User: The target is a JAB domain-containing protein, and the binder is a nanobody.

Target sequence: MTVHRRTPLPTATARGQLLVAEQILAPTTRSLRASFGPDGPHEGLVLWLGRTVGSTTLAVSVVCPPARTGRGYVLLDEHAVALAARAARSYGLGVVAQVHSHPGRDTRHSDGDDHLVLMPFPDMFSLVVADYGQGDLHPSRGAGLHQYQDGQWVQVIDDDAMTVVPSSPAHANTIGSAQLT

Starting design: AVQLQASGGGFVQPGGSLRLSCAASGFTSSISVMGWFRQAPGKEREFVSYIQLSSGSTYYEDSVKGRFTISRDNSKNTVYLQMNSLRAEDTATYYCAAASSLLRLLEQSPKVYWGQGTQVTVSS

Predicted complex (target, then binder):
């Protein structure tokens, strides 16, 4: 299934980088795959919350705003965007990326995807996940990474623009106590 | 530097009207949205309304929808809030704000520019 687009999607290297905390990947996938209607699977959407420091964007939380969904679309209105912004603010965070699914393997932005959050901000990221959220979330494995550069969305061509930061069980060890004596 | 000057507050009886103005100076091409927020004593500052500068598209918090109208004078870099059918619960300090994006405005991000605020008091 091909993406509807009136003009070619430009390509570029990313400005800065996107670091994604590993713990938000599973909730993202679950939310995308949960999008359904009477006619079968629907496109799903989440927003990633985090912060940008210098040229590095860190995504650390995920929210699922109310969306209107169908087999080939997902839409947010102004109310949904405002709810997402309010939720982000309550955590001391901001929206840093949109993440939505497509029915098939073509993960390029459509014309509609360019306005999904109504008014994207400079250097905002957008990730498109294949096969109604069954695809891998990483651009090197089929996801489509995009960035809002100079007033337009571009497809990001460098796979290492997005890095998943592993979360391992971490234990703060007390050092210099009875174990060393 | 972007500077915002809010004016037009005052005392009014319930059911009355006021018109707030927000004059902007030092505007850069990166500012794309302006809006109004309000803060009642002891409460957090809350969103009231915004206008997108390029499209003229507007949006209102549910409690003011149908009573308040945001508009813009393109020739003067001024945004207005017409407040009709005022209620006691509309009493607050009203702040105008400007930002480079809608999400940043609604998040009340540190990159938002704020005016000094103007008091609106609705009392019988």
């Amino acid at each position: 299934m091909t993406v509807h687009r009136r003009t070619p999607l430009p390509t570029a290297t990313a400005r800065g980088q996107l670091l994604v905390a590993e713990q938000i990947l599973a909730p993202t996938t679950r939310s995308l795959r949960a999008s359904f209607g009477p006619d079968g699977p629907h496109e799903g959407l989440v927003l990633w919350l985090g912060r940008t420091v210098g040229s590095t964007t860190l995504a650390v939380s995920v929210v699922c705003p109310p969306a209107r969904t169908g087999r080939g679309y997902v839409l947010l209105d102004e109310h949904a965007v405002a709810l997402a912004a309010r939720a982000a603010r309550s955590y001391g965070l901001g929206v840093v990326a949109q993440v939505h699914s497509h029915p098939g393997r073509d993960t390029r932005h459509s014309d509609g995807d360019d306005h999904l959050v109504l008014m994207p901000f400079p250097d905002m990221f957008s990730l498109v996940v294949a096969d109604y959220g069954q695809g891998d979330l990483h651009p090197s494995r089929g996801a489509g990474l995009h960035q809002y550069q100079d007033g337009q969305w571009v497809q990001v061509i460098d796979d290492d623009a997005m890095t998943v930061v592993p979360s391992s069980p971490a234990h703060a060890n007390t050092i210099g106590s009875a174990q060393l004596t | 530097a972007v500077q915002l000057q809010a004016s037009g507050g005052g005392f009014v009886q319930p059911g009355g009207s006021l018109r707030l103005s927000c004059a902007a100076s030092g505007f850069t091409s990166s500012i794309s949205v302006m809006g109004w927020f309000r803060q009642a004593p002891g409460k957090e500052r809350e969103f009231v309304s915004y206008i997108q500068l390029s499209s003229g598209s507007t949006y209102y918090e549910d409690s003011v929808k149908g009573r308040f109208t945001i508009s813009r004078d393109n020739s003067k870099n001024t945004v207005y809030l017409q407040m009709n059918s005022l209620r006691a619960e509309d009493t607050a300090t009203y702040y105008c704000a400007a930002a480079s994006s809608l999400l940043r405005l609604l998040e009340q991000s540190p990159k938002v520019y704020w005016g000094q605020g103007t008091q609106v008091t609705v009392s019988s």

How does this design sit on the target?

Reply: All structures and binding effects here are computed predictions, not measurements. Numbering runs sequentially along each chain, with no antibody scheme.

The binder's CDR3 loop makes most of the contacts. Its S101, L102 and R104 lie against a target loop carrying M119 and F121, while L103 nestles among the target's V81, V95, V117 and F121. Binder residues L106, E107 and Q108 follow a target helix past A82, A85 and R89. From CDR1 and CDR2, V33 and Q52 touch target M119 and Y59 meets target E78. Framework residue E44 forms a salt bridge with target R89.

User: Call the best design so far the parent. In CDR3, L102 rests on target M119. Tell me whether L102->V leaves predicted binding better or worse than the parent's.

Reply: Better. The valine only grazes target V81 and M119. Binder Y59 gains contact with target A82, while V33 leaves target M119 and the E44 salt bridge is lost. These contacts do not readily explain the gain, though a side chain branched near the backbone may help shape the loop. This variant becomes the parent.

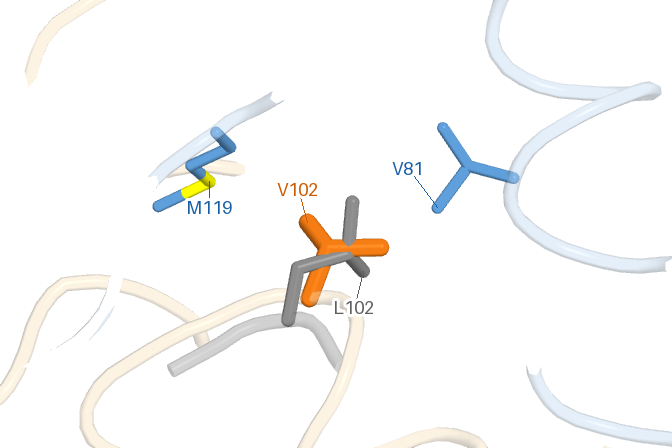
L102->V beside target V81 and M119, with the old side chain gray, the new one orange and target residues blue. The close-ups each come from a single predicted structure, whose polar contacts are dashed; the description keeps to bonds found in a majority of the models.

User: E107 in CDR3 touches target A85 and G94 and hydrogen bonds to the backbone of target V95. Is E107->D predicted to be better, worse or the same?

Reply: Far worse. The variant has no reliable placement on the target. Aspartate keeps the charge but is one carbon shorter, so it probably cannot reach that backbone. The parent keeps E107.

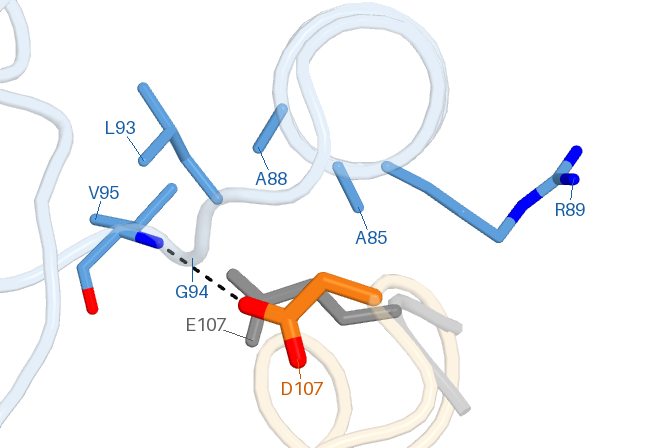
E107->D with target A85, R89, G94 and V95.

User: S32 in CDR1 lies against target M119 in the parent. Evaluate S32->N: is a better, worse or equivalent binder expected?

Reply: A better binder is expected. Asparagine keeps that contact, and binder S101 now touches target M119 too. The larger amide may help the two binder loops settle around the methionine. N32 is carried forward.

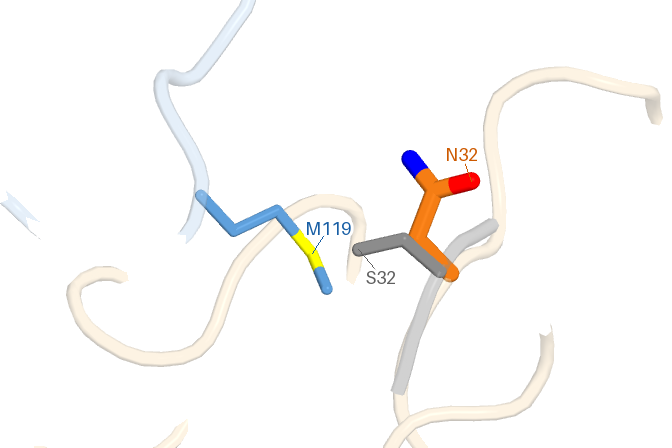
S32->N next to target M119.

User: Y59 in CDR2 contacts target E78, H79 and A82, with a hydrogen bond to H79. Which direction does predicted binding move with Y59->H?

Reply: Downward. Histidine hydrogen bonds to target E78 but gives up H79 and A82. Its smaller ring seems unable to span the same stretch of helix, so Y59 stays.

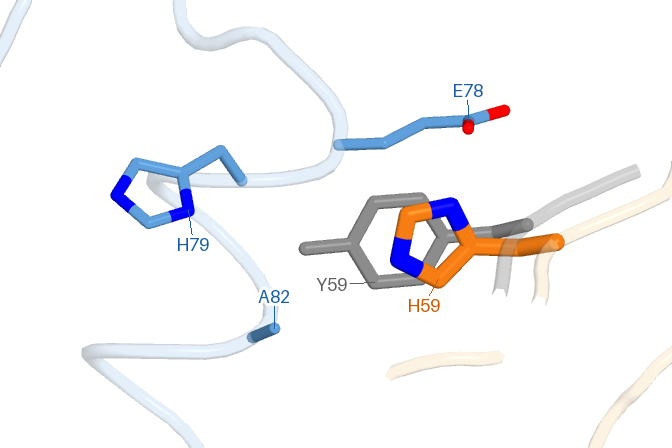
Y59->H with target E78, H79 and A82.

User: The binder's S101 sits against target M119 and F121. Does S101->T leave modelled binding better or worse?

Reply: Worse. Threonine touches the same two residues, so the contacts leave the drop unexplained. Its extra methyl group may be awkward where CDR3 meets the target loop. Serine is retained.

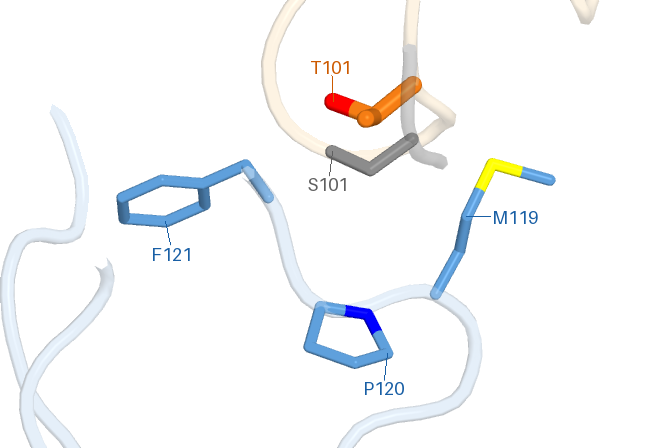
S101->T beside target M119, P120 and F121.

User: The parent's N32 touches target M119. Is the N32->D variant predicted to bind better, worse or the same?

Reply: Worse. Aspartate makes no lasting contact with the target, and binder S101 also loses target M119. The two side chains have similar shapes, which suggests that a negative charge is unwelcome beside the nonpolar methionine. N32 stays.

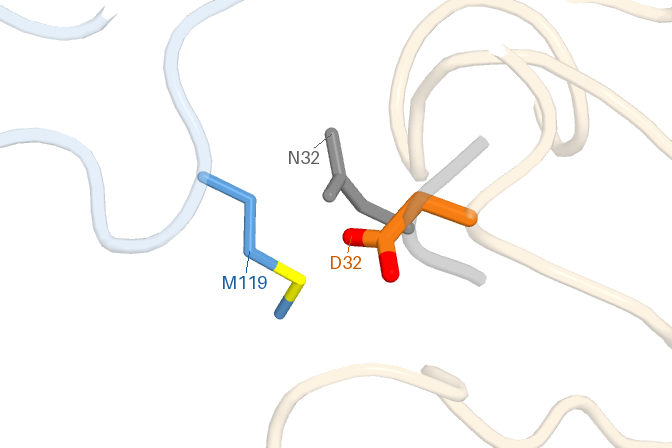
N32->D near target M119.

User: Q108 in CDR3 leans on target R89. How does Q108->E rate in the predictions: better binder, worse binder or equivalent?

Reply: Worse binder. Glutamate keeps the contact and adds a salt bridge to target R89, so the contacts alone would suggest the opposite. An ion pair may not repay the cost of pulling charges away from water, and the new charge also sits next to the binder's own E107. The parent keeps glutamine.

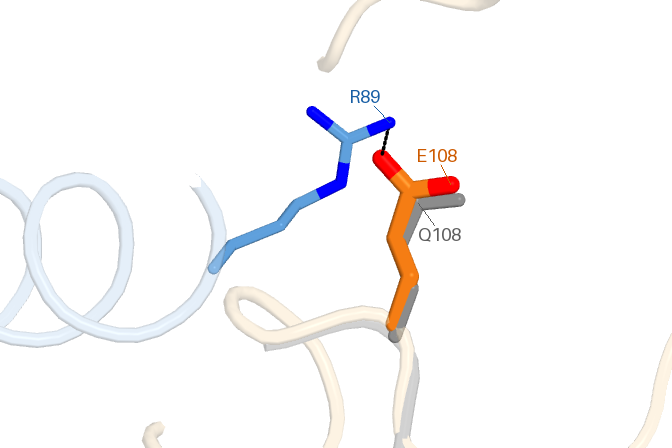
Q108->E with target R89.

User: L106 in CDR3 covers A82 and A85 on the target helix. Which way does computed binding go with L106->H?

Reply: Sharply downward. The binder shifts, placing the histidine against target R89, L93 and G94. In that position, binder F47 touches target R89, binder S55 hydrogen bonds to target E78, and binder D62 forms a salt bridge with target R86. However, binder Q52 loses target M119, and E107 loses target A85 and G94. A polar ring probably suits the alanine patch poorly, and the new contacts do not compensate. L106 remains.

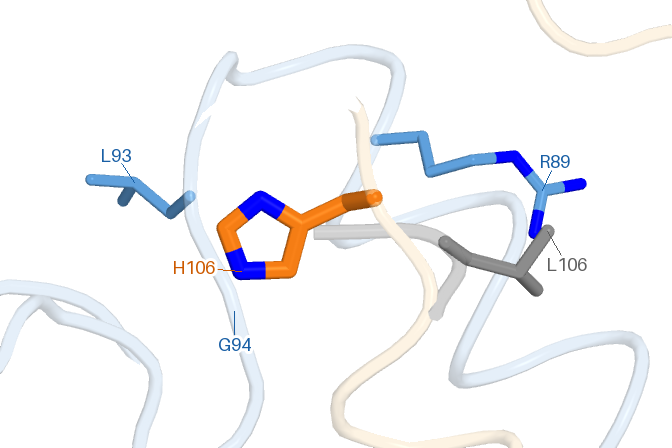
L106->H with target R89, L93 and G94, the old binder laid onto the new pose.

User: Back at binder Y59, which spans target E78, H79 and A82, is predicted binding better or worse with Y59->S?

Reply: Worse. Serine and binder Y50 each hydrogen bond to target E78, but the tyrosine's contacts with H79 and A82 vanish, and binder L106 loses target A85. Small polar contacts appear to be a poor substitute for a broad ring. The parent is unchanged.

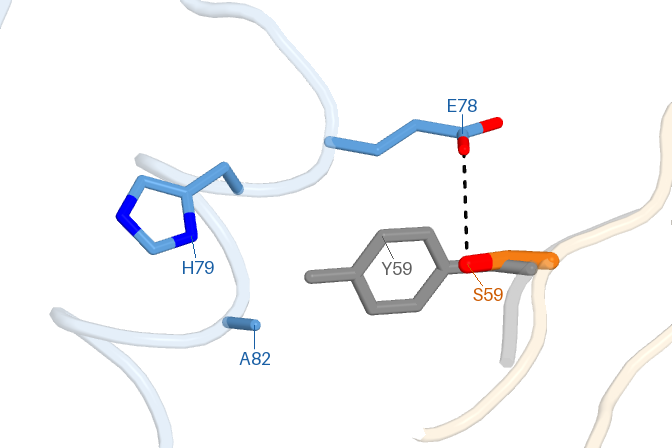
Y59->S beside target E78, H79 and A82.

User: R104 in CDR3 lies on target F121 and hydrogen bonds to the backbone of target V95. Should R104->F be expected to bind better, worse or the same?

Reply: Better, by prediction. Phenylalanine gives up the hydrogen bond and keeps the contact with target F121. An aromatic neighbor plausibly suits that ring, and it avoids holding a charge against a largely nonpolar surface. F104 joins V102 and N32 in the parent.

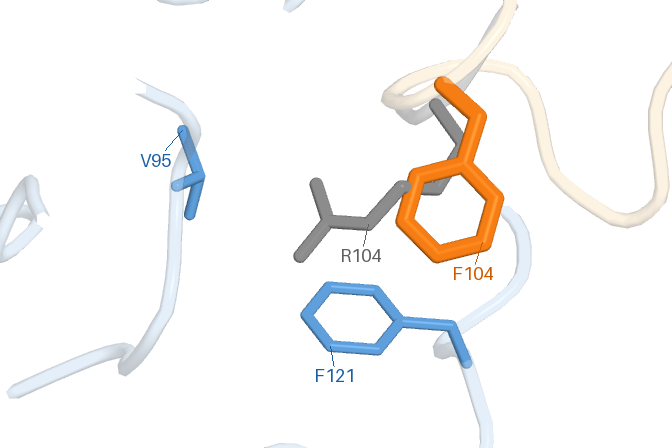
R104->F with target V95 and F121.

User: Y50 in CDR2 only brushes target E78 and L118. Evaluate Y50->A: better, worse or equivalent as a modelled binder?

Reply: A far worse one. Alanine has no consistent target contact, and binder Y59 loses its hold on target H79 and A82, including the hydrogen bond. Y50 likely supports Y59, so a residue can matter while scarcely touching the target itself. It is kept.

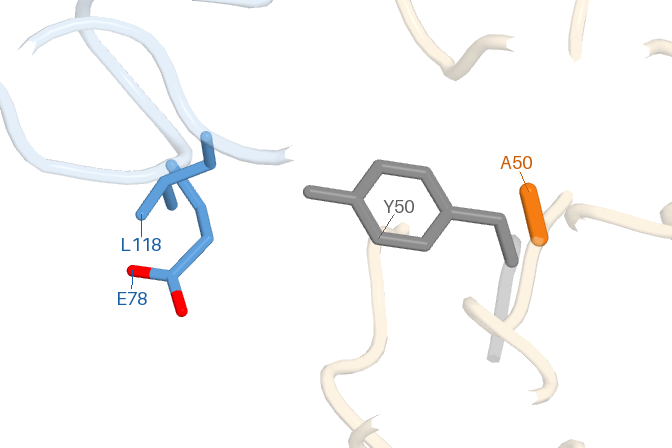
Y50->A near target E78 and L118.

User: In the current parent, S101 touches target M119. Where does predicted binding move with S101->R?

Reply: Steeply downward. No dependable bound arrangement emerges, so there are no new contacts to interpret. A long, charged side chain probably cannot fit where serine approaches the target loop. S101 stays.

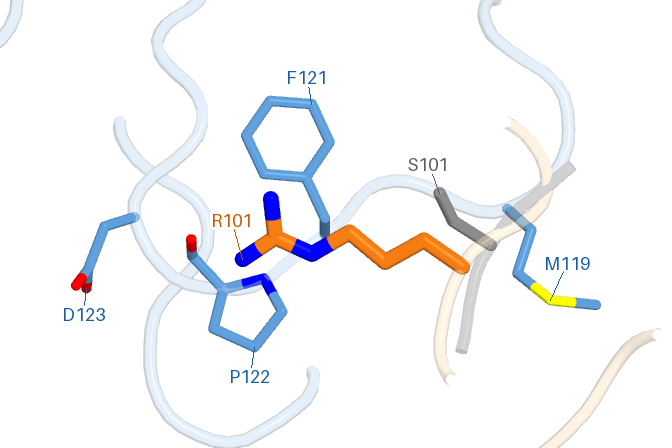
S101->R laid onto the parent's pose, with target M119, F121, P122 and D123.

User: For that same serine beside target M119, does S101->I make computed binding better or worse?

Reply: Far worse, again with no reliable pose. Isoleucine might seem a natural partner for methionine, but together with threonine and arginine it suggests that room is limited here, whatever the polarity. The swap is dropped.

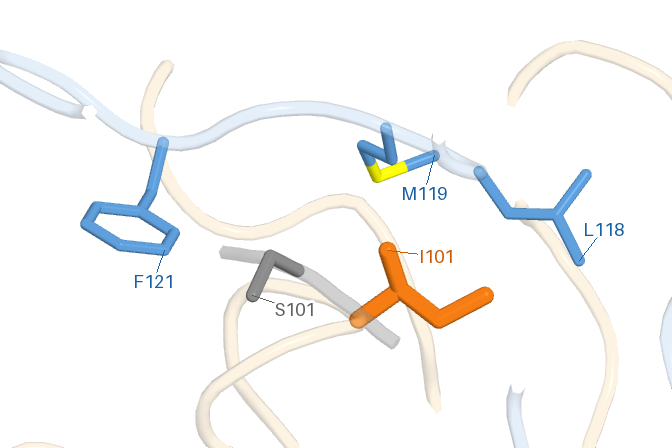
S101->I laid onto the parent's pose, with target L118, M119 and F121.

User: The parent's E107 touches target A85 and G94, bonds to the backbone of target V95, and has a backbone hydrogen bond with target R89. Is E107->T predicted to be better, worse or the same?

Reply: Far worse. The binder cannot be placed with any certainty. Threonine is short and neutral, and likely cannot replace a carboxylate reaching to the target strand. Glutamate is retained.

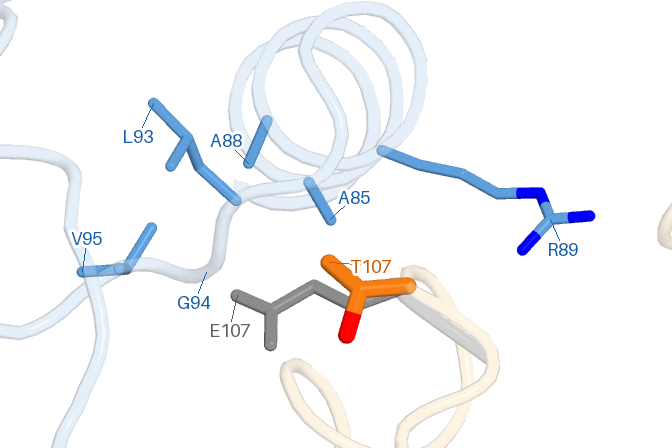
E107->T laid onto the parent's pose, with target A85, R89, G94 and V95.

User: Evaluate E107->R, at the same site between the target's helix and strand. Is the expected binder better, worse or equivalent?

Reply: Far worse, with no convincing docked position. Arginine has length, but its side chain donates hydrogen bonds where glutamate accepts them, and it would bring positive charge near target R89. Taken with aspartate and threonine, this implies that both reach and an acceptor matter. E107 stays.

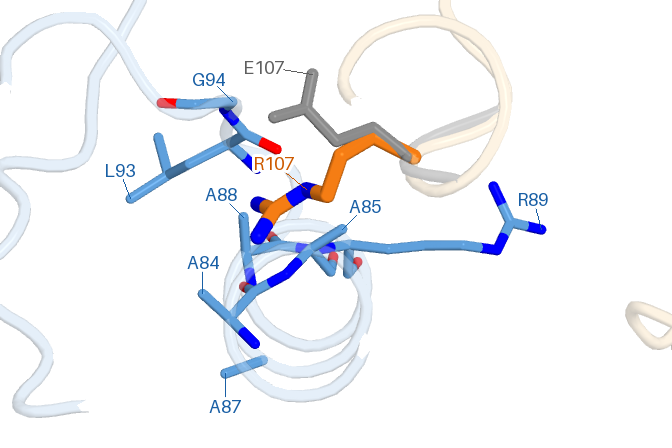
E107->R laid onto the parent's pose, with target A85, A88, R89 and G94.

User: Binder Y59 still lies across target E78, H79 and A82. Which direction does modelled binding take with Y59->N?

Reply: Far downward. Asparagine merely skims target E78. Like histidine and serine, it loses the tyrosine's coverage of the helix, and it also lacks their hydrogen bond to E78, which may explain the larger fall. The parent keeps Y59.

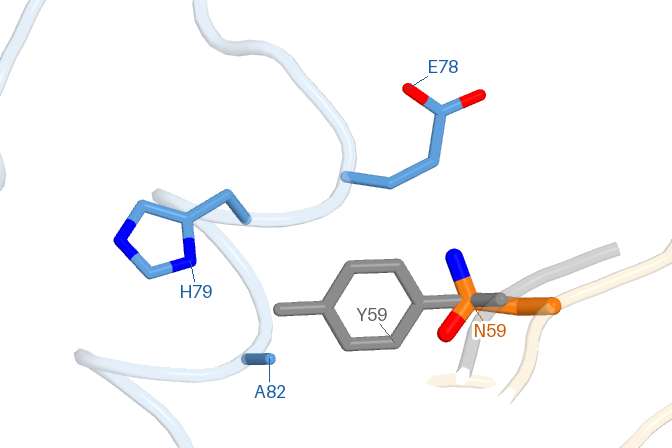
Y59->N with target E78, H79 and A82.

User: The parent's V102 makes only glancing contact with target V81 and M119. Does V102->I leave predicted binding better or worse?

Reply: Neither; it looks about equal. Isoleucine rests on target L118 and M119, and binder V33 regains target M119, but binder S57 loses a hydrogen bond to target E78. These changes may cancel, and both side chains branch near the backbone. V102 stays.

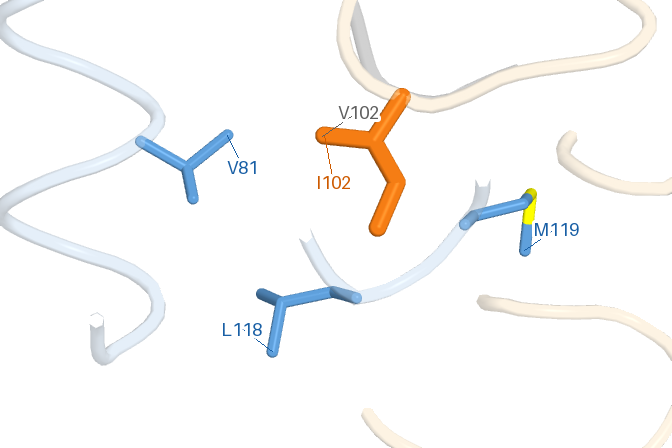
V102->I beside target V81, L118 and M119.

User: Which design is best overall?

Reply: The S32->N/L102->V/R104->F variant, which is predicted to bind far better than the start and has a confidently modelled interface.

Final design: AVQLQASGGGFVQPGGSLRLSCAASGFTSSINVMGWFRQAPGKEREFVSYIQLSSGSTYYEDSVKGRFTISRDNSKNTVYLQMNSLRAEDTATYYCAAASSVLFLLEQSPKVYWGQGTQVTVSS

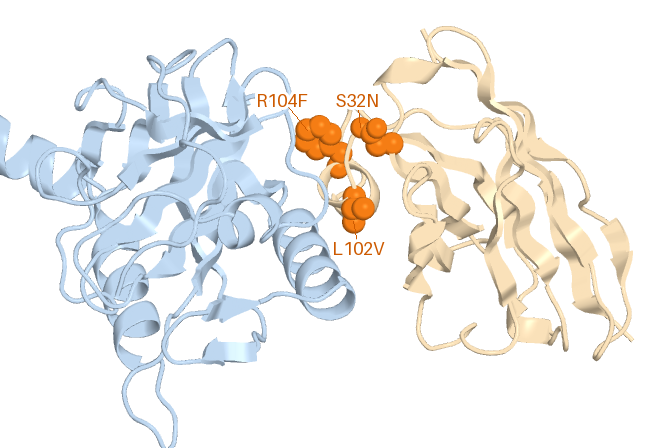
The final complex, with the target pale blue, the binder pale orange and the side chains of S32->N/L102->V/R104->F as orange spheres.

User: What does this target want from a binder?

Reply: Along the target helix, the predictions favor a tyrosine at binder position 59, apparently supported by Y50, and a leucine at 106 over the target's two alanines. They strongly favor glutamate at 107, reaching the backbone of target V95, and prefer neutral glutamine to glutamate at 108.

Around the target's M119 and F121, they favor a neutral amide at binder position 32, a small serine at 101, valine or isoleucine at 102, and phenylalanine at 104. Binder L103 sits in the nonpolar patch between helix and loop, though no variant tests it.

They disfavor added bulk at 101, smaller side chains at 50 or 59, histidine at 106, and shortening or reversing the charge at 107. Negative charge at 32 or 108 is also predicted to weaken binding, even where it offers a salt bridge.